# Side-chain edits in a minibinder against a mycobacterial ESX-1 secretion-associated protein

The starting design was a helical minibinder of 63 residues, and its target was an ESX-1 secretion-associated protein from Mycobacterium. All structures and binding outcomes described here were computed rather than measured.

Target sequence: MPTTPETTTEAYTALANALQHLRHALRCTGRAIPDLGEATPAALRGAELCVDITAAARSCANLLDHLDGYGTPSLDDRRQAIDEAKERHPAGGAL

Starting design: MSPERRQALLDFRLIARFYAVLDRAAERGESPEEAVRRAFTEEELRLLREAKRRQFAGLEGAA

Computed backbone of the complex, before any changes:
């Protein structure tokens, strides 16, 4: 089933947004860990959550790279999607 | 537990301290660079850089 360039661009934009959400979640989860205590079971579970979020973010980034191989969206469209996602989730950009 | 996962858990303990220091600095209007230097020893800064490199390879420059 062929996909259209417009459909691929919409998917790319949604995944770029998802990646920024995951970066933000990672920052929030990591920020919470010191409040959970040193060497406590809760802090360990928080670190495990950070590991899981990072793995999801990496999978998301790999899918974005796969879509780049199709040559759509354009470089300008990709840059704009990334910039818009960062504006919506500015804390997610500072890993 | 795999060695990679054990390392990731250790890395995220250090990265989490870094995020907390940055957030406190922002709340107080302080220089983030000075706050980090004050909160971490030289050895901890080296370990932090390695931890971020391991965990975020491919994510810092990605979309």
């Amino acid at each position: 089933m062929p996909t259209t360039p417009e459909t691929t661009t919409e998917a790319y934009t949604a995944l770029a947004n998802a990646l920024q959400h995951l970066r933000h979640a990672l920052r929030c989860t990591g920020r919470a860990i010191p409040d959970l205590g040193e060497a406590t079971p809760a802090a360990l579970r928080g670190a495990e959550l950070c590991v899981d979020i990072t793995a999801a973010a990496r999978s998301c980034a790999n899918l974005l790279d796969h879509l780049d191989g199709y040559g759509t969206p354009s470089l300008d469209d990709r840059r704009q999607a990334i910039d818009e996602a960062k504006e919506r989730h500015p804390a997610g950009g500072a890993l | 537990m795999s060695p990679e996962r054990r390392q990731a858990l250790l890395d995220f303990r250090l990265i989490a301290r870094f995020y907390a220091v940055l957030d406190r600095a922002a709340e107080r209007g302080e220089s983030p660079e000075e706050a980090v230097r004050r909160a971490f020893t030289e050895e901890e800064l080296r370990l932090l850089r390695e931890a971020k490199r391991r965990q975020f390879a491919g994510l810092e420059g990605a979309a």

The binder laid its first helix across a helical face of the target. Its A8, L9 and F12 covered a largely nonpolar patch that included target L44, A47 and V51, while its A16, Y19 and A20 lay along the target stretch from R27 to P34. Salt bridges flanked this row, joining binder R5 to target D52 and binder D23 to target R27 and R31. The binder's third helix and following loop added packing through F56 and backbone hydrogen bonds to target R23 and R58.

Each design was made from, and compared with, the best one so far, called the baseline.

## A to G at position 16

Binder A16, in the first helix, rested against target G30, I33 and P34. The predicted interaction benefited greatly from glycine, and this design became the baseline.

G16 only grazed the target, but contacts changed along the helix: binder M1, L9 and R13 reached target L44, A43 and I33, respectively, while binder R5 lost its salt bridge. Removing the methyl group opposite target G30 probably let the helices settle together more comfortably.

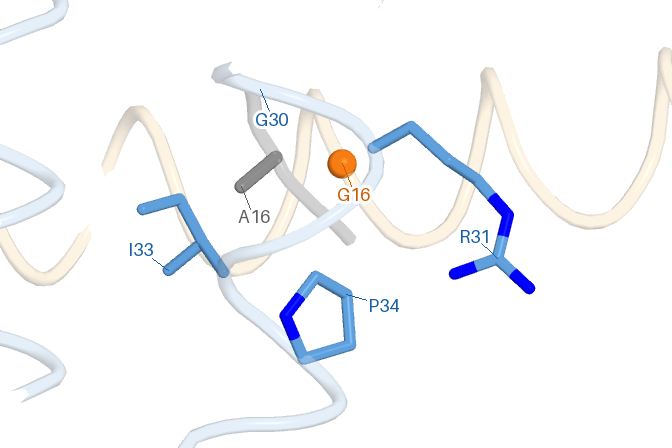
A to G at position 16 beside target G30, I33 and P34, with the old side chain gray, the new residue orange and target residues blue. Here and below, any dashes link polar atoms that lie close in one sampled model; the text counts only contacts that most of the models share.

## F to V at position 56

Binder F56, in the third helix, contacted target L26 and L95. Predicted affinity turned out far lower with valine, and F56 stayed. The variant could not be placed reliably on the target. A short, branched side chain presumably could not span the two leucines as the ring had.

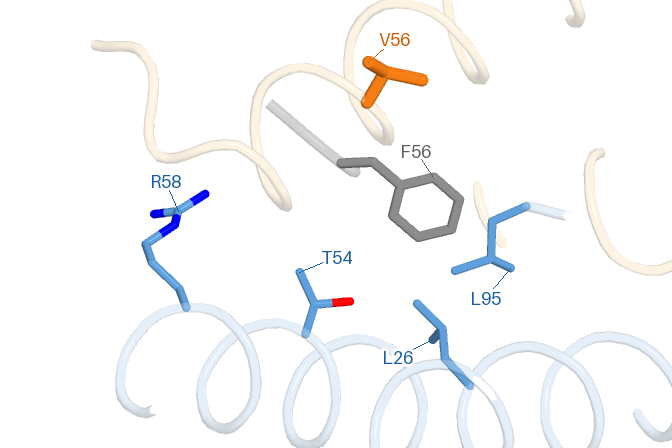
F to V at position 56, with target L26, T54, R58 and L95.

## A to Y at position 57

Binder A57, in the loop after the third helix, hydrogen-bonded to target R58 through its backbone. The tyrosine variant was predicted to bind about as tightly as the baseline and was not kept. Its ring leaned on R58 without evident benefit, and the backbone bond, which needs no particular side chain, survived.

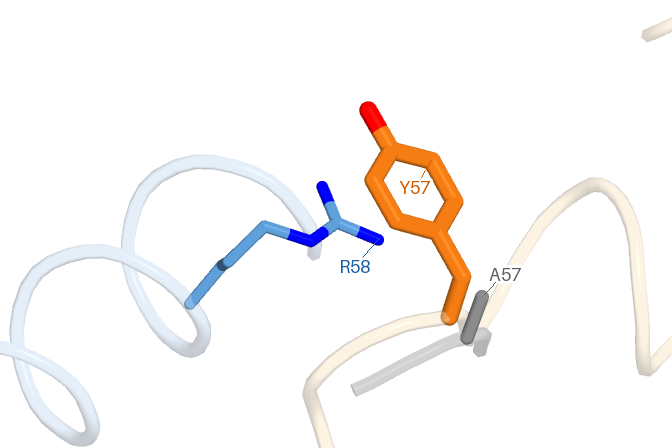
A to Y at position 57, next to target R58.

## Y to Q at position 19

In the baseline, binder Y19 stretched from the first helix over target R27, G30, R31 and L95. Glutamine was expected to lower affinity sharply, so tyrosine remained.

Of those partners, Q19 held only R31, and the contacts that had accompanied binder G16 disappeared. Target G30 has no side chain, and the hollow it leaves was probably better covered by a flat ring than by a slender polar amide.

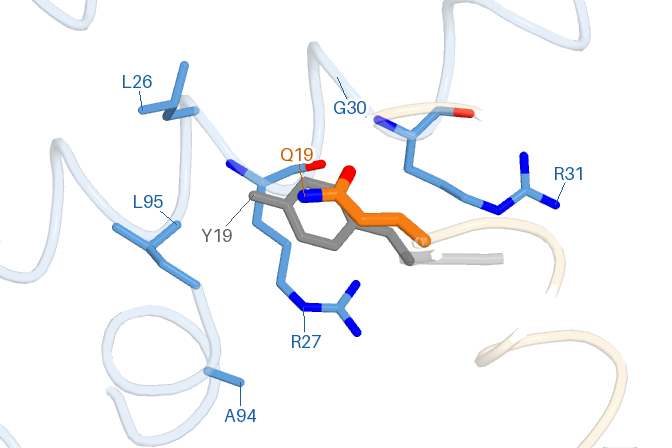
Y to Q at position 19, with target R27, G30, R31 and L95.

## F to Y at position 12, R to K at 13 and Y to R at 19

Binder F12 touched target L26 and C50, and binder Y19 covered the area around target G30. Between them, R13 met target I33 and E38 and hydrogen-bonded to the backbone of target G37. With all three edits, modelled engagement was severely impaired, and the baseline stood.

No dependable pose emerged. A hydroxyl in a nonpolar patch, or a positive charge beside target R27 and R31, could have been costly, but the effects were not separable.

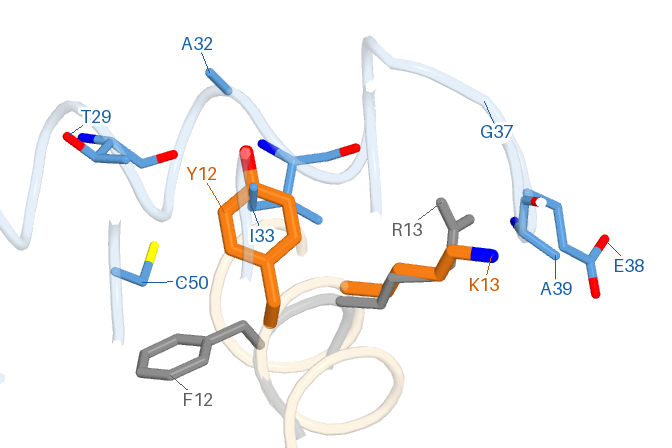
F to Y at position 12 and R to K at 13, laid onto the earlier design's pose near target I33, G37, E38 and C50.

## A to V at position 8, G to F at 16 and R to M at 17

All three first-helix residues made only light contact, binder A8 with target A47 and V51, and binder G16 and R17 around target P34. The combination was computed to be strongly unfavorable and was dropped.

Its placement was uncertain. Crowding at position 16 was a plausible cause, since even alanine had fared worse than glycine, although the other edits may have contributed.

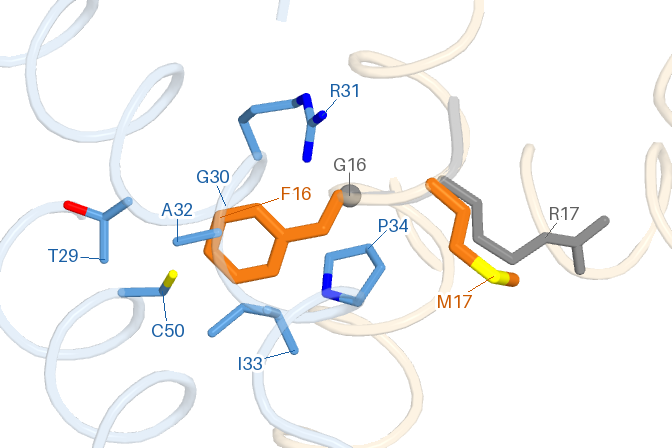
G to F at position 16 and R to M at 17, overlaid on the earlier design's pose near target G30, I33 and P34.

## L to I at position 22, K to I at 52 and E to A at 60

Binder L22 lay against target R27, and binder K52, in the third helix, both touched target L95 and hydrogen-bonded to its backbone. E60, in the binder's loop, had no steady partner. The predicted interaction suffered badly, and none of the edits was retained.

With no trustworthy pose, the cause remained open. Isoleucine cannot make lysine's side-chain hydrogen bond, and its branching near the backbone may have strained either helix.

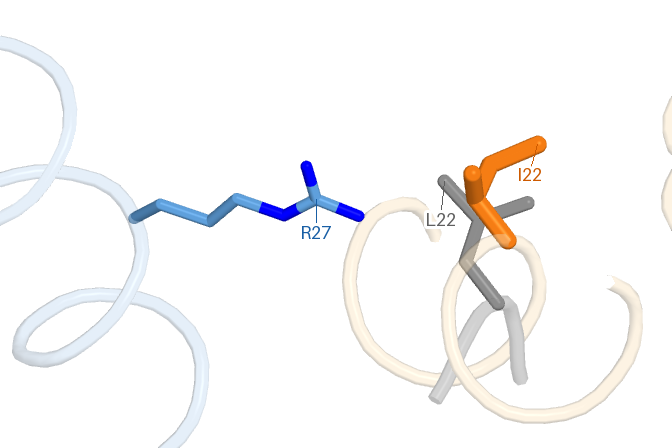
L to I at position 22, beside target R27.

## F to S at position 18, Y to W at 19 and A to F at 62

Binder F18 made no lasting target contact, Y19 covered the hollow at target G30, and binder A62, near the chain's end, brushed target L19 and A61. Predicted affinity came out higher, and all three edits entered the baseline.

The pose shifted. Binder W19 lay on target L26, R27 and G30, binder F62 nestled among target L19, R23, L26 and A57, and binder S18 stayed out of contact. The added nonpolar burial at position 62 was an attractive explanation, though no design isolated it.

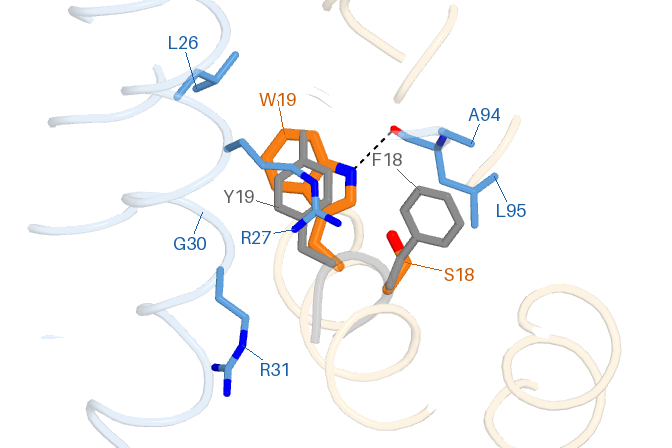
Y to W at position 19 and F to S at 18, with target L26, R27, G30 and R31.

## L to V at position 9 and R to L at 13

In the shifted pose, binder L9 touched target A47 and E48, while binder R13, a helical turn away, merely skimmed target I33, E38 and A39. This variant was predicted to bind more tightly than the baseline and replaced it.

Binder L13 settled on target L44 and A47, and binder V9 kept the contact with target E48. Binder R5 regained its salt bridge to target D52 and, with binder A8, met target V51. Leucine probably suited the nonpolar patch better than arginine, but valine's share was unknown.

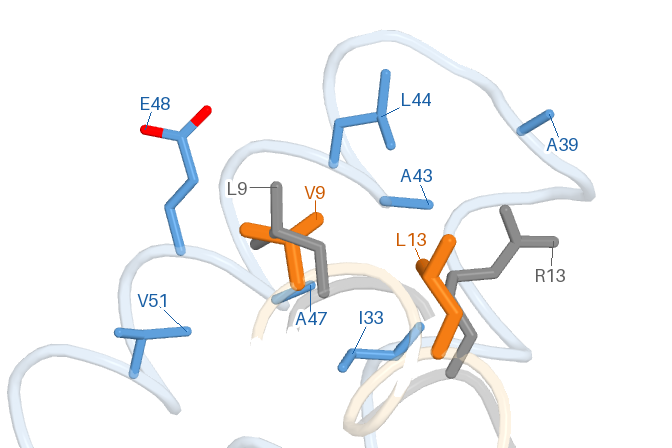
L to V at position 9 and R to L at 13, with target L44, A47, E48 and V51.

## A to S at position 20 and D to E at 23

Binder A20 sat against target R31 and P34, and binder D23 paired with target R27 and R31. These first-helix edits were expected to leave affinity intact and were not carried forward. Serine kept alanine's contacts, while glutamate formed a salt bridge with R31 alone, suggesting that the link to R27 was dispensable.

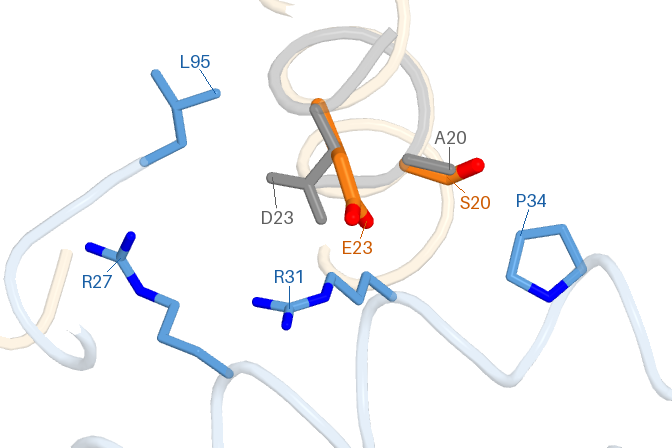
D to E at position 23 and A to S at 20, with target R27, R31 and P34.

## D to K at position 23 and K to E at 52

These edits reversed two charges, at binder D23, which bridged target R27 and R31, and at binder K52, which by now only brushed target L95. With both in place, modelled engagement was preserved, and the baseline stayed.

K23 lay against target R31 without the salt bridges, while the binder backbone at G61 and F62 gained hydrogen bonds to target R23 and R27. Either these compensated, or the bridges were worth little, as is common where water competes for charges.

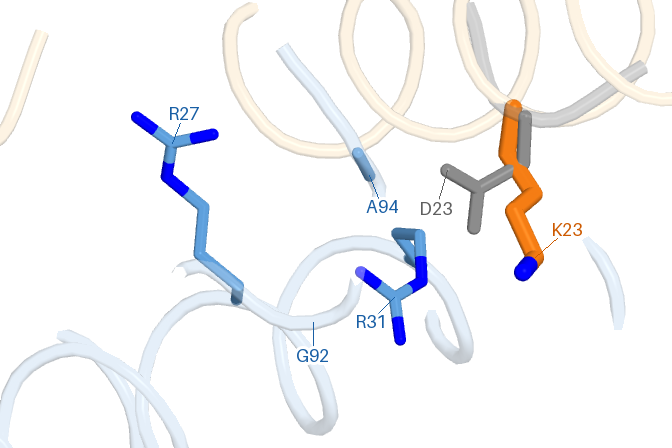
D to K at position 23, near target R27 and R31.

## W to F at position 19

Binder W19 covered target L26, R27 and G30. Phenylalanine had no appreciable effect on predicted binding, and tryptophan was retained. The smaller ring lay over target R27, G30 and R31. Set beside the glutamine result, this suggested that an aromatic face mattered more than ring size or hydrogen bonding.

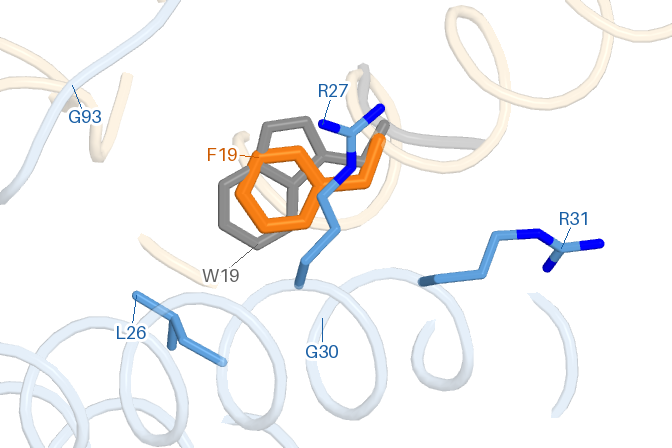
W to F at position 19, with target L26, R27, G30 and R31.

## E to L at position 60

E60, in the binder's loop, made glancing contact with target K86. The predicted interaction was essentially unaffected by leucine, which was not adopted. L60 found no steady partner, so the nearness of the opposite charges had probably contributed little.

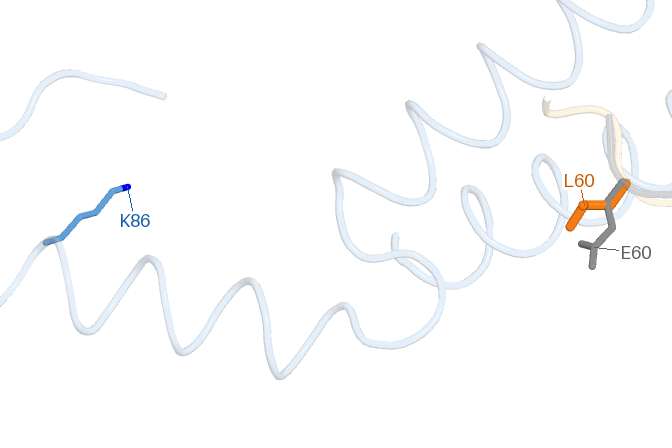
E to L at position 60, near target K86.

## L to R at position 13, W to Q at 19 and G to E at 61

Binder L13 rested on target L44 and A47, binder W19 covered target L26, R27 and G30, and binder G61 grazed target R23. Predicted affinity turned out lower, and the baseline held.

R13 made only faint contacts. Q19 stayed over target G30 and hydrogen-bonded to the backbone of target R31, while binder E61 reached target I82 and K86 and formed a salt bridge with target R78. These gains apparently failed to repay the loss of the leucine and the ring, though no single edit could be blamed.

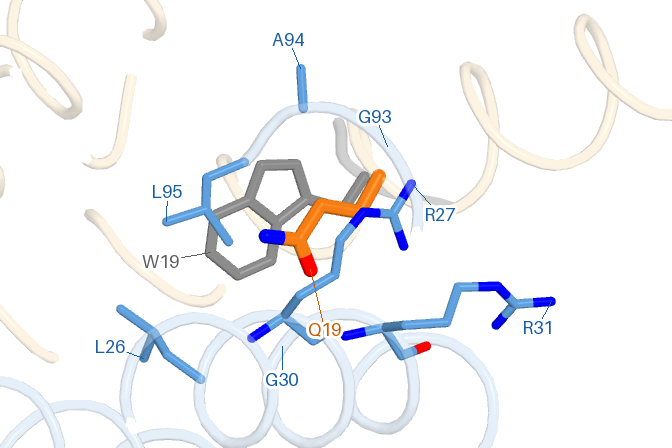
W to Q at position 19, with target L26, R27, G30 and R31.

## F to M at position 12, L to A at 22 and R to E at 37

Binder F12 sat among target L26, A47, C50, V51 and T54. Binder L22 scarcely reached target R27 and G93, and R37, in the binder's second helix, had no regular contact. The variant was predicted to bind about as tightly as the baseline and was set aside.

Binder M12 held target A47 and C50, while binder A22 and F56 picked up target L95 and T54, respectively. In this company, flexible, nonpolar methionine seemed an adequate substitute for the ring.

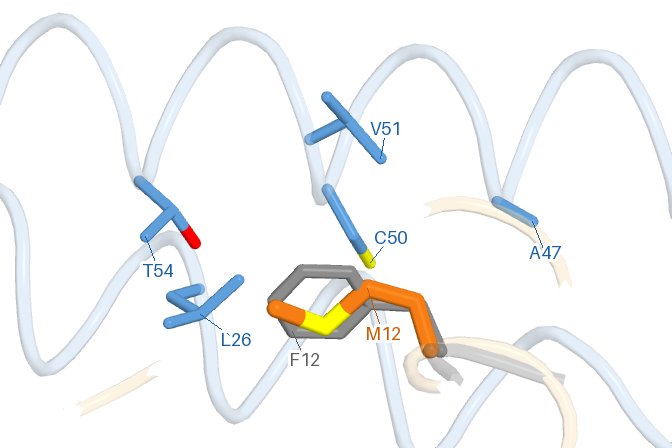
F to M at position 12, among target L26, A47, C50, V51 and T54.

## E to K at position 60

Binder E60 lay just within reach of target K86. Lysine was expected to leave affinity much as it was, and glutamate stayed. K60 made no persistent contact. Tolerance of acidic, nonpolar and basic side chains suggested that this position mostly faced solvent.

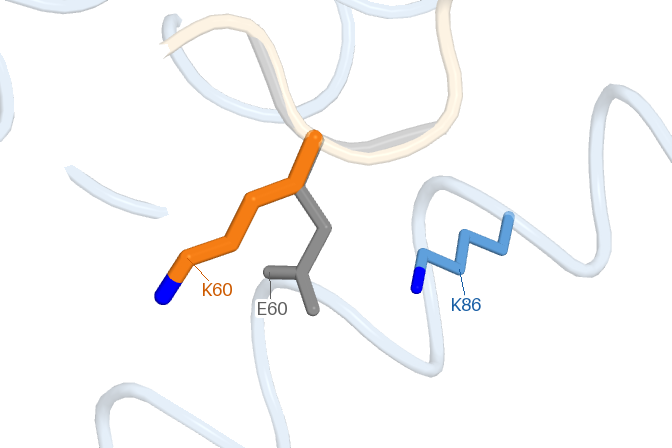
E to K at position 60, near target K86.

## L to M at position 13, D to S at 23 and E to L at 60

Binder L13 touched target L44 and A47, binder D23 paired with target R27 and R31, and binder E60 skimmed target K86. When the binder took on all three edits, its predicted engagement was preserved, leaving the baseline in place.

M13 kept leucine's partners and added target I33 and A43. Binder S23 formed no salt bridges, and L60 remained free. The result fitted a preference for nonpolar side chains at position 13 and little need for charge at 23.

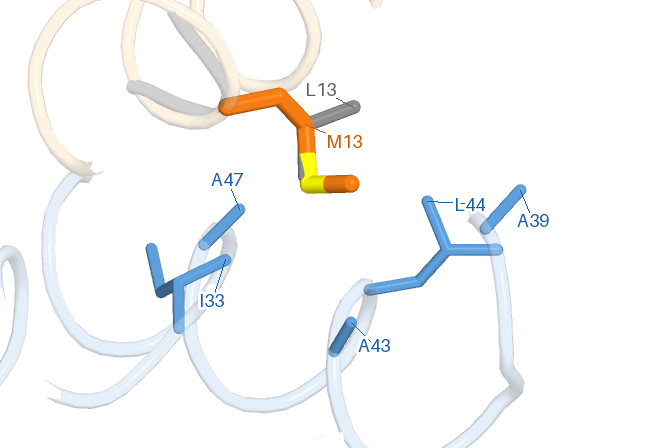
L to M at position 13, with target I33, A43, L44 and A47.

## F to H at position 12, G to Y at 16 and A to M at 20

On successive turns of the first helix, binder F12 filled the patch around target C50, binder G16 passed close to target G30, and binder A20 met target R31 and P34. The combination was computed to be highly unfavorable and was discarded.

H12 hydrogen-bonded to target T54 but lost target L26 and A47. Binder Y16 pressed against target G30, I33 and C50, and binder M20 kept only target P34. Tyrosine may have wedged the helices apart, and histidine may have been too polar, but neither was tested alone.

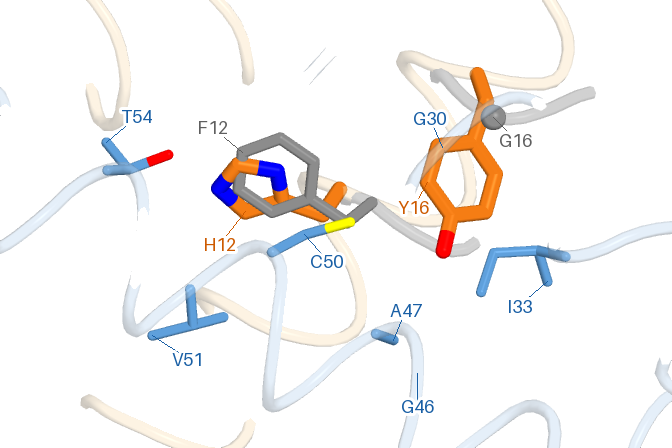
F to H at position 12 and G to Y at 16, with target G30, I33, C50 and T54.

## A to M at position 8

Binder A8, early in the first helix, touched target V51. The predicted interaction was little affected by methionine, and alanine remained. M8 met the same valine and no new partner, so its extra length probably buried little additional surface.

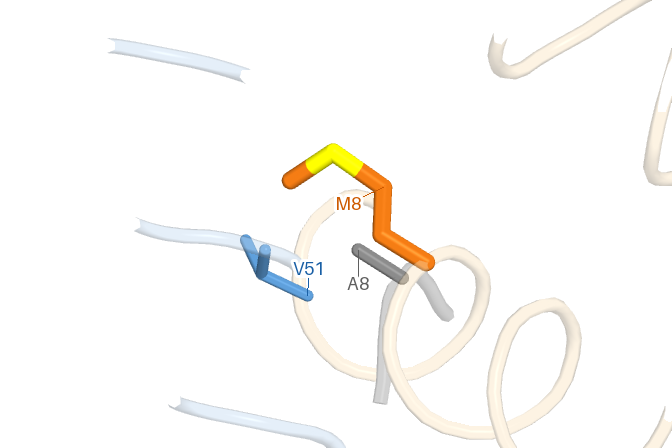
A to M at position 8, beside target V51.

## The best design and what the target favors

The highest-ranked design carried A to G at position 16, F to S at 18, Y to W at 19, A to F at 62, L to V at 9 and R to L at 13. It was predicted to bind far better than the start, and its interface was modelled with confidence.

Final design: MSPERRQAVLDFLLIGRSWAVLDRAAERGESPEEAVRRAFTEEELRLLREAKRRQFAGLEGFA

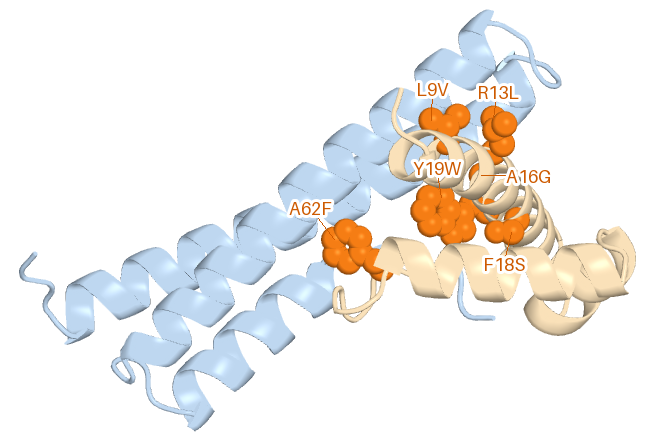
The whole final complex, with the target pale blue, the binder pale orange and side chains that differ from the start as orange spheres.

The predictions favored a close-fitting first helix, with glycine at position 16 and an aromatic ring at 19 over target G30. They also favored nonpolar side chains at 12 (phenylalanine or methionine) and 13 (leucine or methionine) against target L44, A47 and C50, though that evidence came from combined edits. Farther along the binder, they supported keeping F56 against target L26 and, less certainly, F62 beside target L19 and L26.

Binder positions 8, 23, 57 and 60 accepted substitutions without predicted gain, and even the salt bridges at 23 appeared expendable. The changes to avoid, according to the predictions, were added bulk at 16, a polar side chain in place of the ring at 19, and a short side chain such as valine at 56. Polar rings at 12 were also suspect, although they were tried only alongside other edits.